# Fitting a nanobody to an ArsR family regulator

This site on a bacterial DNA-binding transcriptional regulator of the ArsR family poses a mixed chemical problem. Its helices expose nonpolar side chains close to acidic and basic ones, so a binder has to cover greasy surface while accommodating charges of both signs.

Target sequence: MQDHDIAHALAALGHEARLGVFRLLVRAGKDGLTVGEIGTHMGLPPSTLAHHLGTLVDAGLVVQERHGRKIVNRAHYAAVRRTLAFLTDECCVGVTLTQEDAA

Starting nanobody: ELQLVESGGGLVQAGGSLTVSCAASGFTLSNFVMGWSRQAPGKERELVAAILSKGKTVYADTVKGRFTISRDNAKNTLYLQMNSLKPEDTAMYYCAKFVFRLLDIDLYWGQGTQVTVSG

Predicted structure:
């Protein structure tokens, strides 16, 4: 991952309310949730929530899909897995498990 | 018990410099992704800098070239050197610890230290 992508992901996830939205979408799985469903669960105003979702989309961690008149938000599972795997490889693992940690 | 204690904030004139510190206890700081976030009045908290466990540093575009994140592993302390300060850098600055889990991230912060840039 390039520095700008790392900074973008950490910035997107380094906000308490936005991390909550991200966690909810990961738990929702492939079906995702509409903005209304997320807002009801999180207790957030729609404008605040739209901003958080926009930031997560810009970081590549959430995808939005139009289903008729509603927008469904889903965790971008493959991108989330790649991002967390990269950040985990940069974090302390008690045993060196990948060749890339040596760089 | 995990603790993050920020210090070193204060009042500084525009164009000036300031270093804030974060003393960590209850864990080894260099084993985790650590960062600095800031929150200005009426604004959302935003990440300004992070240092990965192996020492790679990343910065928000708004602070690149002016701020430097670093750590002293012997003192278990994280630093943010802020140069060429602007009034828009006025904020409460928070030390952050990222703990990565399978498909999840835990985020821990300190109480913050206030930085005020006048002029």
């Amino acid at each position: 991952m390039q520095d700008h992508d790392i900074a973008h992901a950490l910035a997107a996830l380094g906000h308490e309310a936005r991390l909550g939205v991200f966690r909810l979408l990961v738990r929702a799985g492939k079906d995702g949730l509409t903005v209304g469903e997320i807002g009801t669960h999180m207790g957030l105003p729609p404008s605040t929530l739209a901003h958080h979702l926009g930031t997560l989309v810009d970081a590549g961690l959430v995808v939005q899909e139009r289903h008729g008149r509603k927008i469904v938000n889903r965790a971008h599972y493959a991108a989330v897995r790649r991002t967390l795997a990269f950040l985990t490889d940069e974090c302390c693992v008690g045993v060196t498990l990948t060749q890339e940690d040596a760089a | 018990e995990l603790q993050l204690v920020e210090s070193g904030g204060g009042l500084v004139q525009a164009g000036g410099s300031l270093t804030v510190s974060c003393a960590a206890s209850g864990f080894t700081l260099s084993n985790f992704v650590m960062g600095w976030s800031r929150q200005a009045p009426g604004k959302e908290r935003e990440l300004v800098a992070a240092i990965l466990s192996k020492g790679k540093t990343v910065y928000a575009d708004t602070v690149k070239g002016r701020f430097t994140i670093s750590r002293d592993n012997a003192k278990n302390t994280l630093y943010l050197q802020m140069n060429s300060l602007k009034p828009e850098d006025t904020a409460m600055y928070y030390c952050a610890k990222f703990v990565f889990r399978l498909l999840d991230i835990d985020l821990y912060w300190g109480q913050g230290t206030q930085v005020t840039v006048s002029g």

The structures are computed, and every effect on binding is judged from a prediction model's assessment of the interface, with nothing measured. Numbering is sequential along each chain and follows no antibody scheme. Each mutant is made from, and compared with, the best design so far, called the template.

## 1. V58D

Q: What happens when a valine in the nanobody's CDR2 loop becomes aspartate?

A: Predicted affinity falls sharply. V58 rests against target D3, I6 and A7, and the mutant cannot be placed reliably. Aspartate probably spoils the nonpolar packing while bringing a negative charge up to D3.

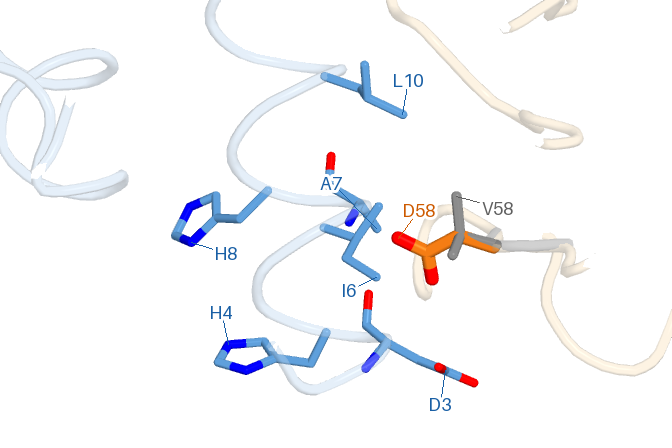
V58D is laid onto the template's pose, with the old side chain gray, the new one orange and target residues, including D3, I6 and A7, blue. Throughout, dashed lines are the polar contacts of just the one model drawn; the text goes by what most predictions agree on, which may be fewer bonds.

## 2. K56W

Q: How does tryptophan compare with this CDR2 lysine?

A: The modelled interaction gets weaker. K56 forms a salt bridge with target D3 and lies against I6. The mutant's pose is uncertain, but tryptophan has no charge to pair with D3, a likely cost.

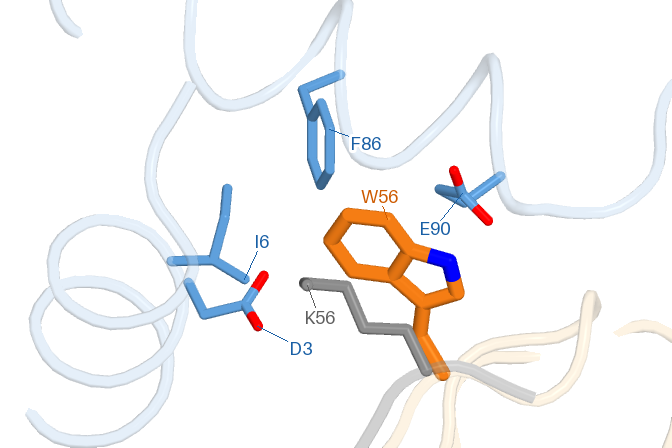
K56W is shown with target D3, I6, F86 and E90.

## 3. F100V

Q: What follows from trading a CDR3 phenylalanine for valine?

A: Predicted affinity rises, and this mutant becomes the template. Both side chains meet target L84 and L87, so the contacts alone do not explain the gain. Compact valine may fit between the proteins more easily.

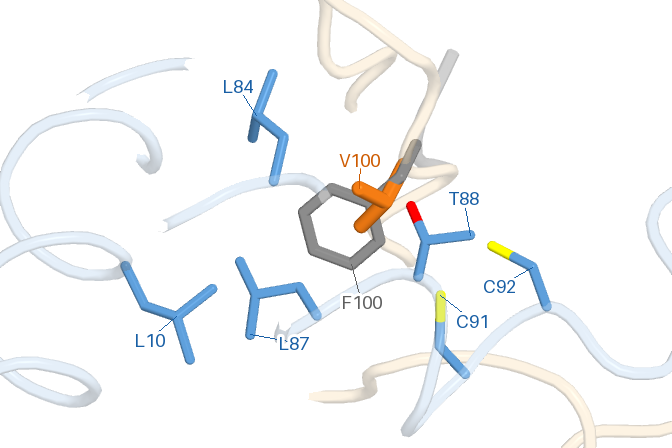
F100V is shown with target L84, L87 and T88.

## 4. L52R/K54S

Q: What if CDR2 gains a positive charge at one position and loses it at another?

A: By the model, the mutant is far less likely to bind. In the template, L52 touches target I6 and E90, while K54 pairs with target D89 and leans on E90. Serine cannot keep that salt bridge, but no reliable pose emerges, and either mutation could be responsible.

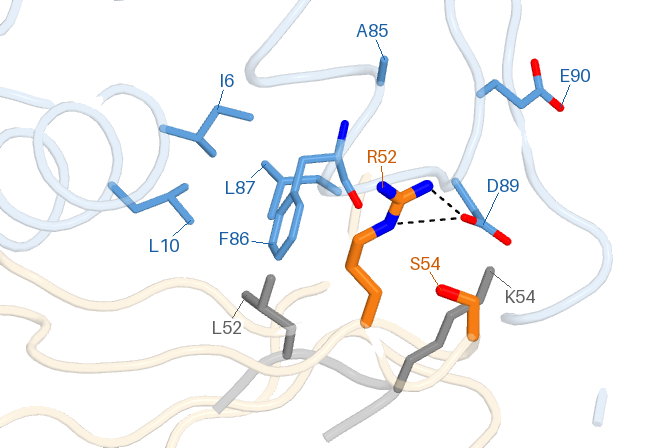
L52R/K54S appears with target I6, D89 and E90.

## 5. A50V

Q: How does a slightly larger side chain fare at this CDR2 position?

A: It is predicted to be very harmful. A50 only grazes target L10, and the mutant has no dependable placement. So light a contact explains little, though branched valine may crowd its neighbours.

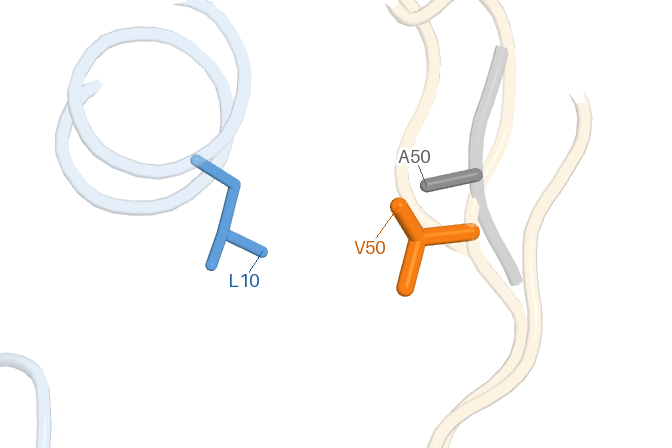
A50V is shown beside target L10.

## 6. K54S/L102G

Q: What comes of shortening side chains in both CDR2 and CDR3?

A: The modelled interaction gets much weaker. The mutations remove the lysine that pairs with target D89 and a leucine that brushes target L84. Glycine may also loosen CDR3, but the resulting pose is uncertain and the effects cannot be separated.

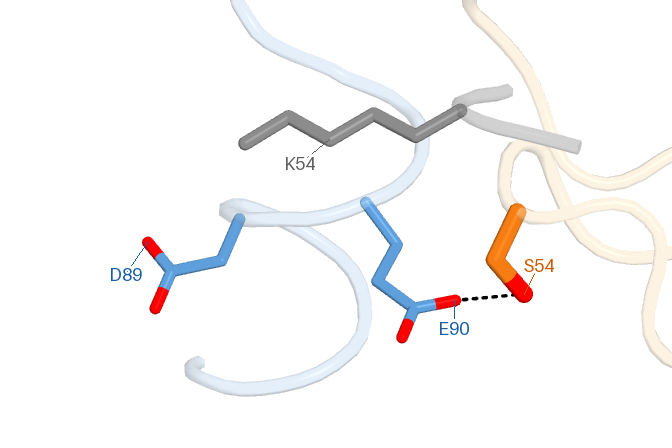
K54S is shown with target D89 and E90.

## 7. V100M

Q: How does methionine compare with valine in CDR3?

A: Predicted affinity falls steeply. V100 sits against target L84 and L87, whereas the mutant finds no convincing fit. Methionine is also nonpolar, so its long, flexible shape is a plausible cause.

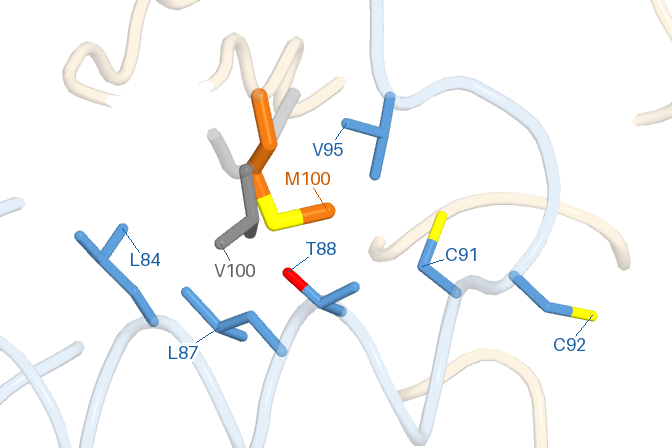
V100M appears with target L84, L87 and T88.

## 8. V100H

Q: What does histidine do at the same position?

A: The mutation is predicted to be very harmful. Valine's packing against target L84 and L87 gives way to an uncertain pose. A polar ring is probably a poor partner for these leucines.

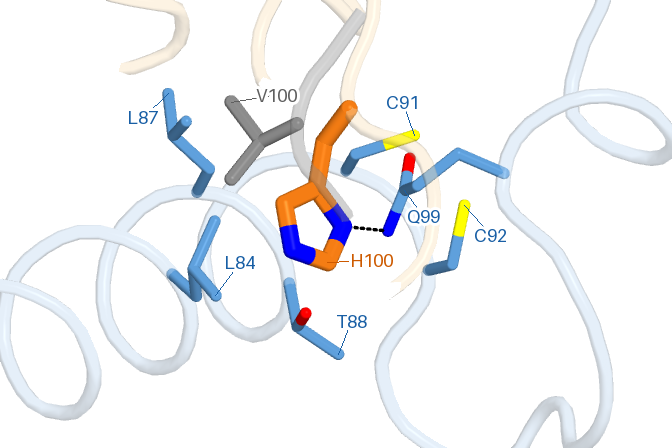
V100H is shown with target L84, L87 and T88.

## 9. K54S/I105L

Q: What happens when serine in CDR2 accompanies a swap of isomers in CDR3?

A: The model makes this mutant less likely to bind. In the template, K54 pairs with target D89, while I105 contacts target L13 and L84 and makes a backbone hydrogen bond to R23. The mutant's placement is unclear. K54S is never tested alone, so its share of the loss is unknown.

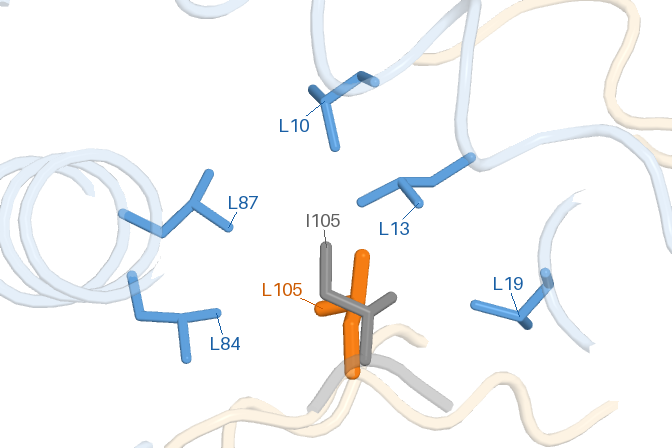
I105L is shown with target L13, L19 and L84.

## 10. V99E/L107I

Q: How does CDR3 respond to a new glutamate together with a leucine-to-isoleucine swap?

A: The modelled interaction gets stronger, and both mutations join F100V in the template. Neither valine nor glutamate at 99 keeps a steady hold on the target. L107 touches target G14 and L19, while I107 keeps only L19.

Elsewhere, nanobody L47 gains contact with target A7, and nanobody V33 and F98 lose theirs with target L10 and G14, respectively. The interface may settle differently, but these shifts do not clearly explain the gain, and neither mutation can take sole credit.

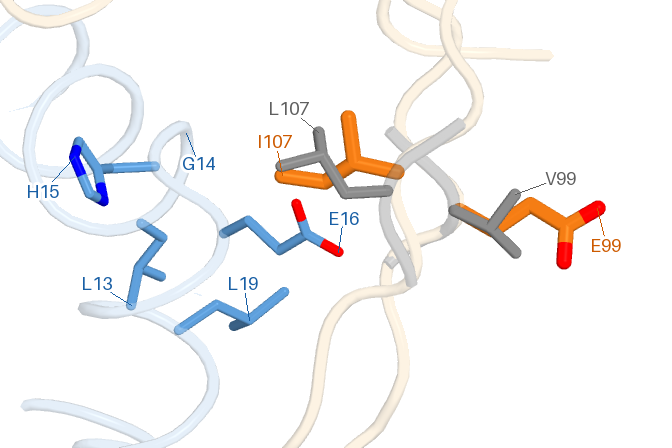
V99E/L107I appears with target G14, H15 and L19.

## 11. L52I

Q: What does the same isomer swap do in CDR2?

A: Predicted affinity falls. L52 now only skims target F86 and L87. I52 settles against L87, but nanobody K56 loses its contact with target I6. Branching nearer the backbone may therefore disturb neighbouring packing.

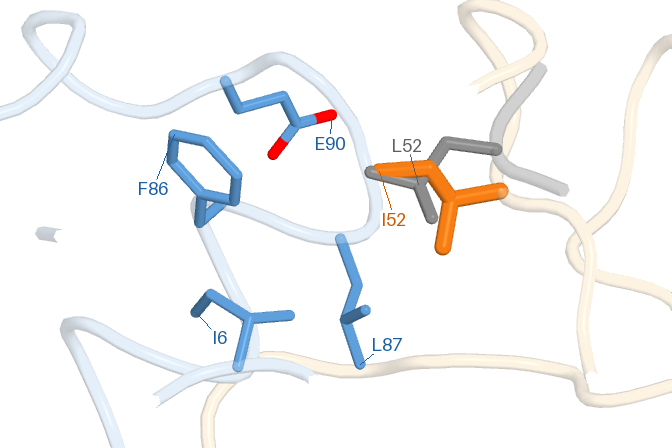
L52I is shown with target I6, F86 and L87.

## 12. V33F/I107F

Q: What is the effect of adding aromatic rings to CDR1 and CDR3?

A: The pair is predicted to be very harmful. F33 presses on target L10 and L87, which valine hardly reaches. Position 107 exchanges target L19 for L13 and G14, and nanobody K56 loses target I6. The extra bulk may shift the binder out of its preferred fit, though neither ring is tested alone.

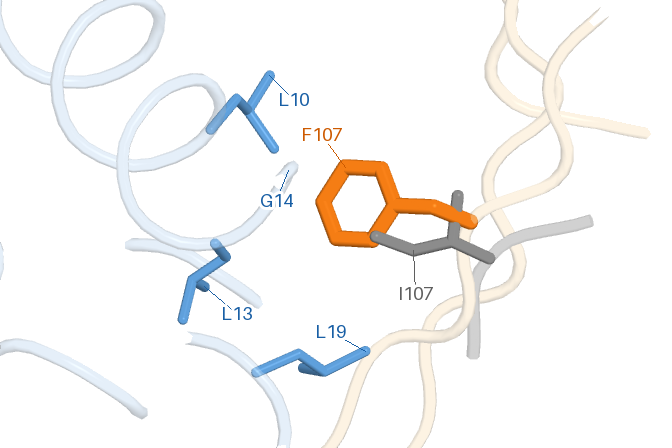
I107F is shown with target L13, G14 and L19.

## 13. V58H

Q: How does histidine fare in place of this CDR2 valine?

A: Binding becomes much less likely, by the model. V58 lies against target D3, I6 and A7, but H58 makes no lasting contact. Nanobody K56 also loses its salt bridge to D3 and its packing against I6. Together with V58D, this suggests a spot suited to a small nonpolar side chain.

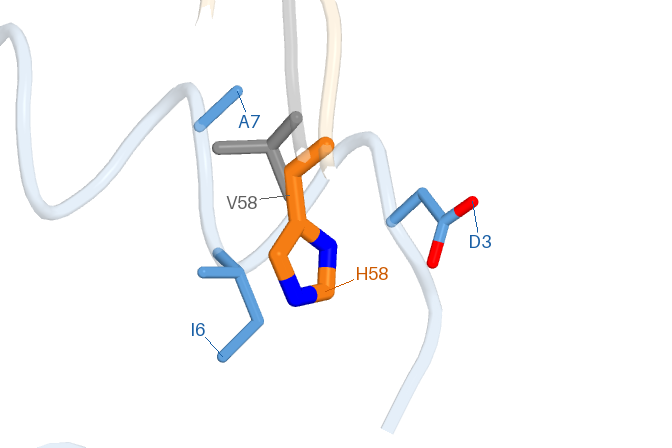
V58H appears with target D3, I6 and A7.

## 14. N31Y

Q: What happens when a CDR1 asparagine becomes tyrosine?

A: The mutation is predicted to be harmless, with no clear benefit, and is not carried forward. Neither side chain consistently engages the target in this template, which probably explains why so little changes.

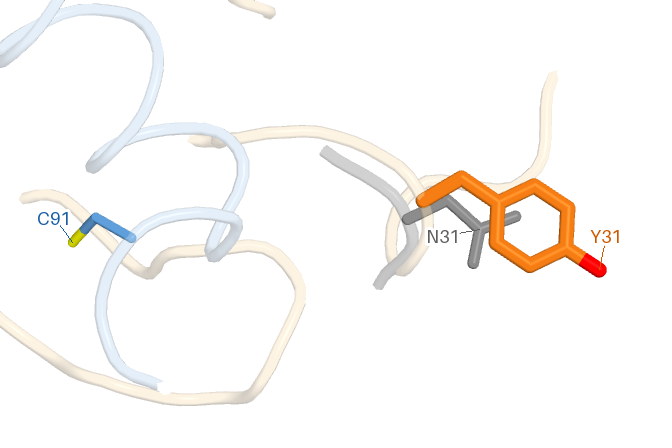
N31Y is shown with target C91.

## 15. L52E

Q: What does a negative charge do at this CDR2 position?

A: The modelled interaction weakens greatly. L52 lightly touches target F86 and L87, and the mutant cannot be positioned with confidence. Glutamate may be unwelcome both beside those nonpolar residues and near the target's acidic D89 and E90.

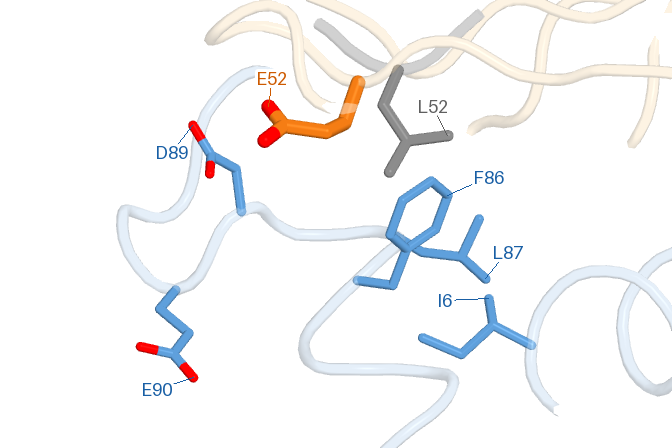
L52E is shown with target F86, L87, D89 and E90.

## 16. L52Y

Q: How does tyrosine compare with leucine there?

A: Predicted affinity drops a long way. No trustworthy pose shows what replaces leucine's light contact with target F86 and L87. Since even isoleucine fares worse than leucine, the position seems sensitive to shape as well as polarity.

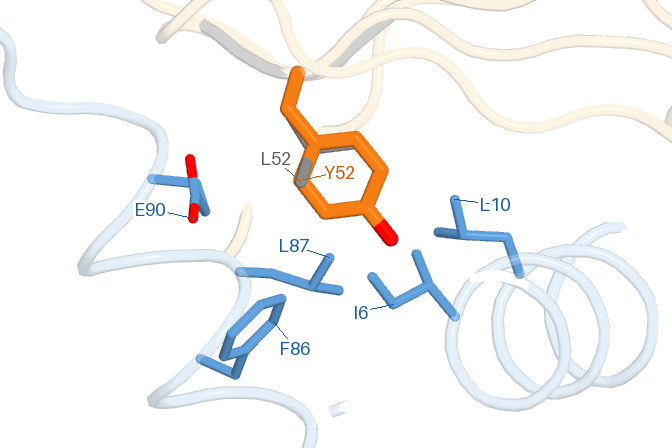
L52Y is laid onto the template's pose, with target I6, F86 and L87.

## 17. K56R

Q: What follows from exchanging this CDR2 lysine for arginine?

A: The mutation is predicted to be helpful and is kept. R56 preserves the salt bridge with target D3 and the packing against I6, and adds a hydrogen bond to the backbone of target M1. Its broad guanidinium group plausibly lets it reach both polar partners. Nanobody V33 also regains target L10, and nanobody L52 regains target I6.

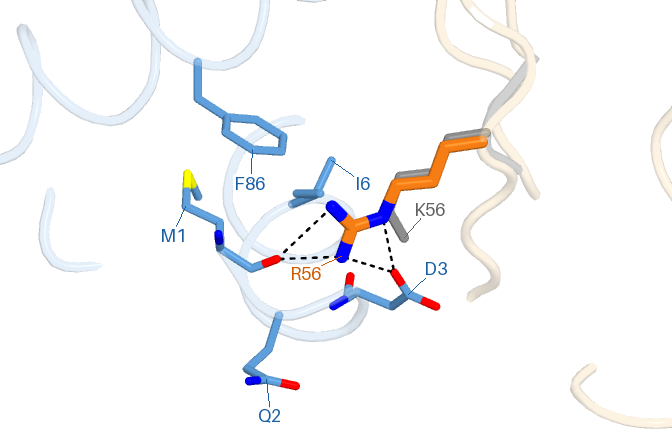
K56R appears with target M1, D3 and I6.

## What this target wants from a binder

The best design overall is mutant 17, carrying K56R/V99E/F100V/L107I. By the model it is far more likely to bind than the starting nanobody, although confidence in its interface is only moderate.

Final sequence: ELQLVESGGGLVQAGGSLTVSCAASGFTLSNFVMGWSRQAPGKERELVAAILSKGRTVYADTVKGRFTISRDNAKNTLYLQMNSLKPEDTAMYYCAKFEVRLLDIDIYWGQGTQVTVSG

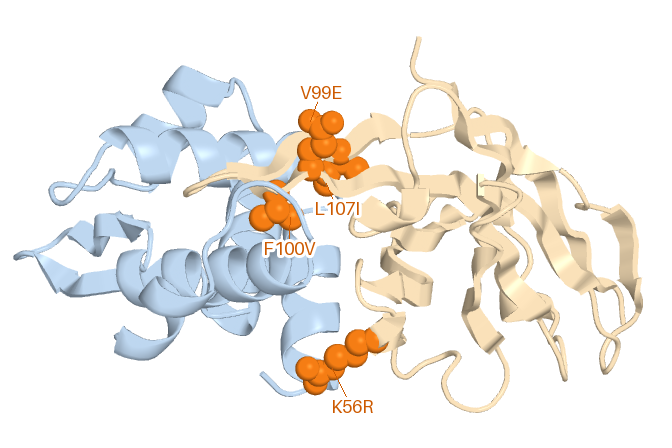
The final complex shows the target in pale blue and the binder in pale orange, with side chains that differ from the start as orange spheres.

The predictions favor closely fitted nonpolar side chains across the target's helices. Nanobody V33, L47 and F98 gather around target L10, while nanobody L52 and V58 meet target I6. In CDR3, V100 covers target L84, L87 and T88, L103 meets target Y77 and V80, and I105 lies against target L13 and L19.

Around this packing, they favor complementary charges and hydrogen bonds. Nanobody R56 pairs with target D3, framework E44 with target R18, and CDR3's D104 and D106 with target R23. Nanobody K54 bonds to the backbone of target D89. The roles of the acidic residues rest on modelled contacts alone, as do those of unmutated nonpolar positions.

Among the nanobody side chains compared, the predictions prefer alanine at 50, leucine at 52, arginine at 56 and valine at 58 and 100, with E99 and I107 supported only as a pair. They argue against enlarging 50, reshaping 52, putting tryptophan at 56 or methionine at 100, placing polar groups at 58 or 100, and adding aromatic bulk at 33 and 107 together.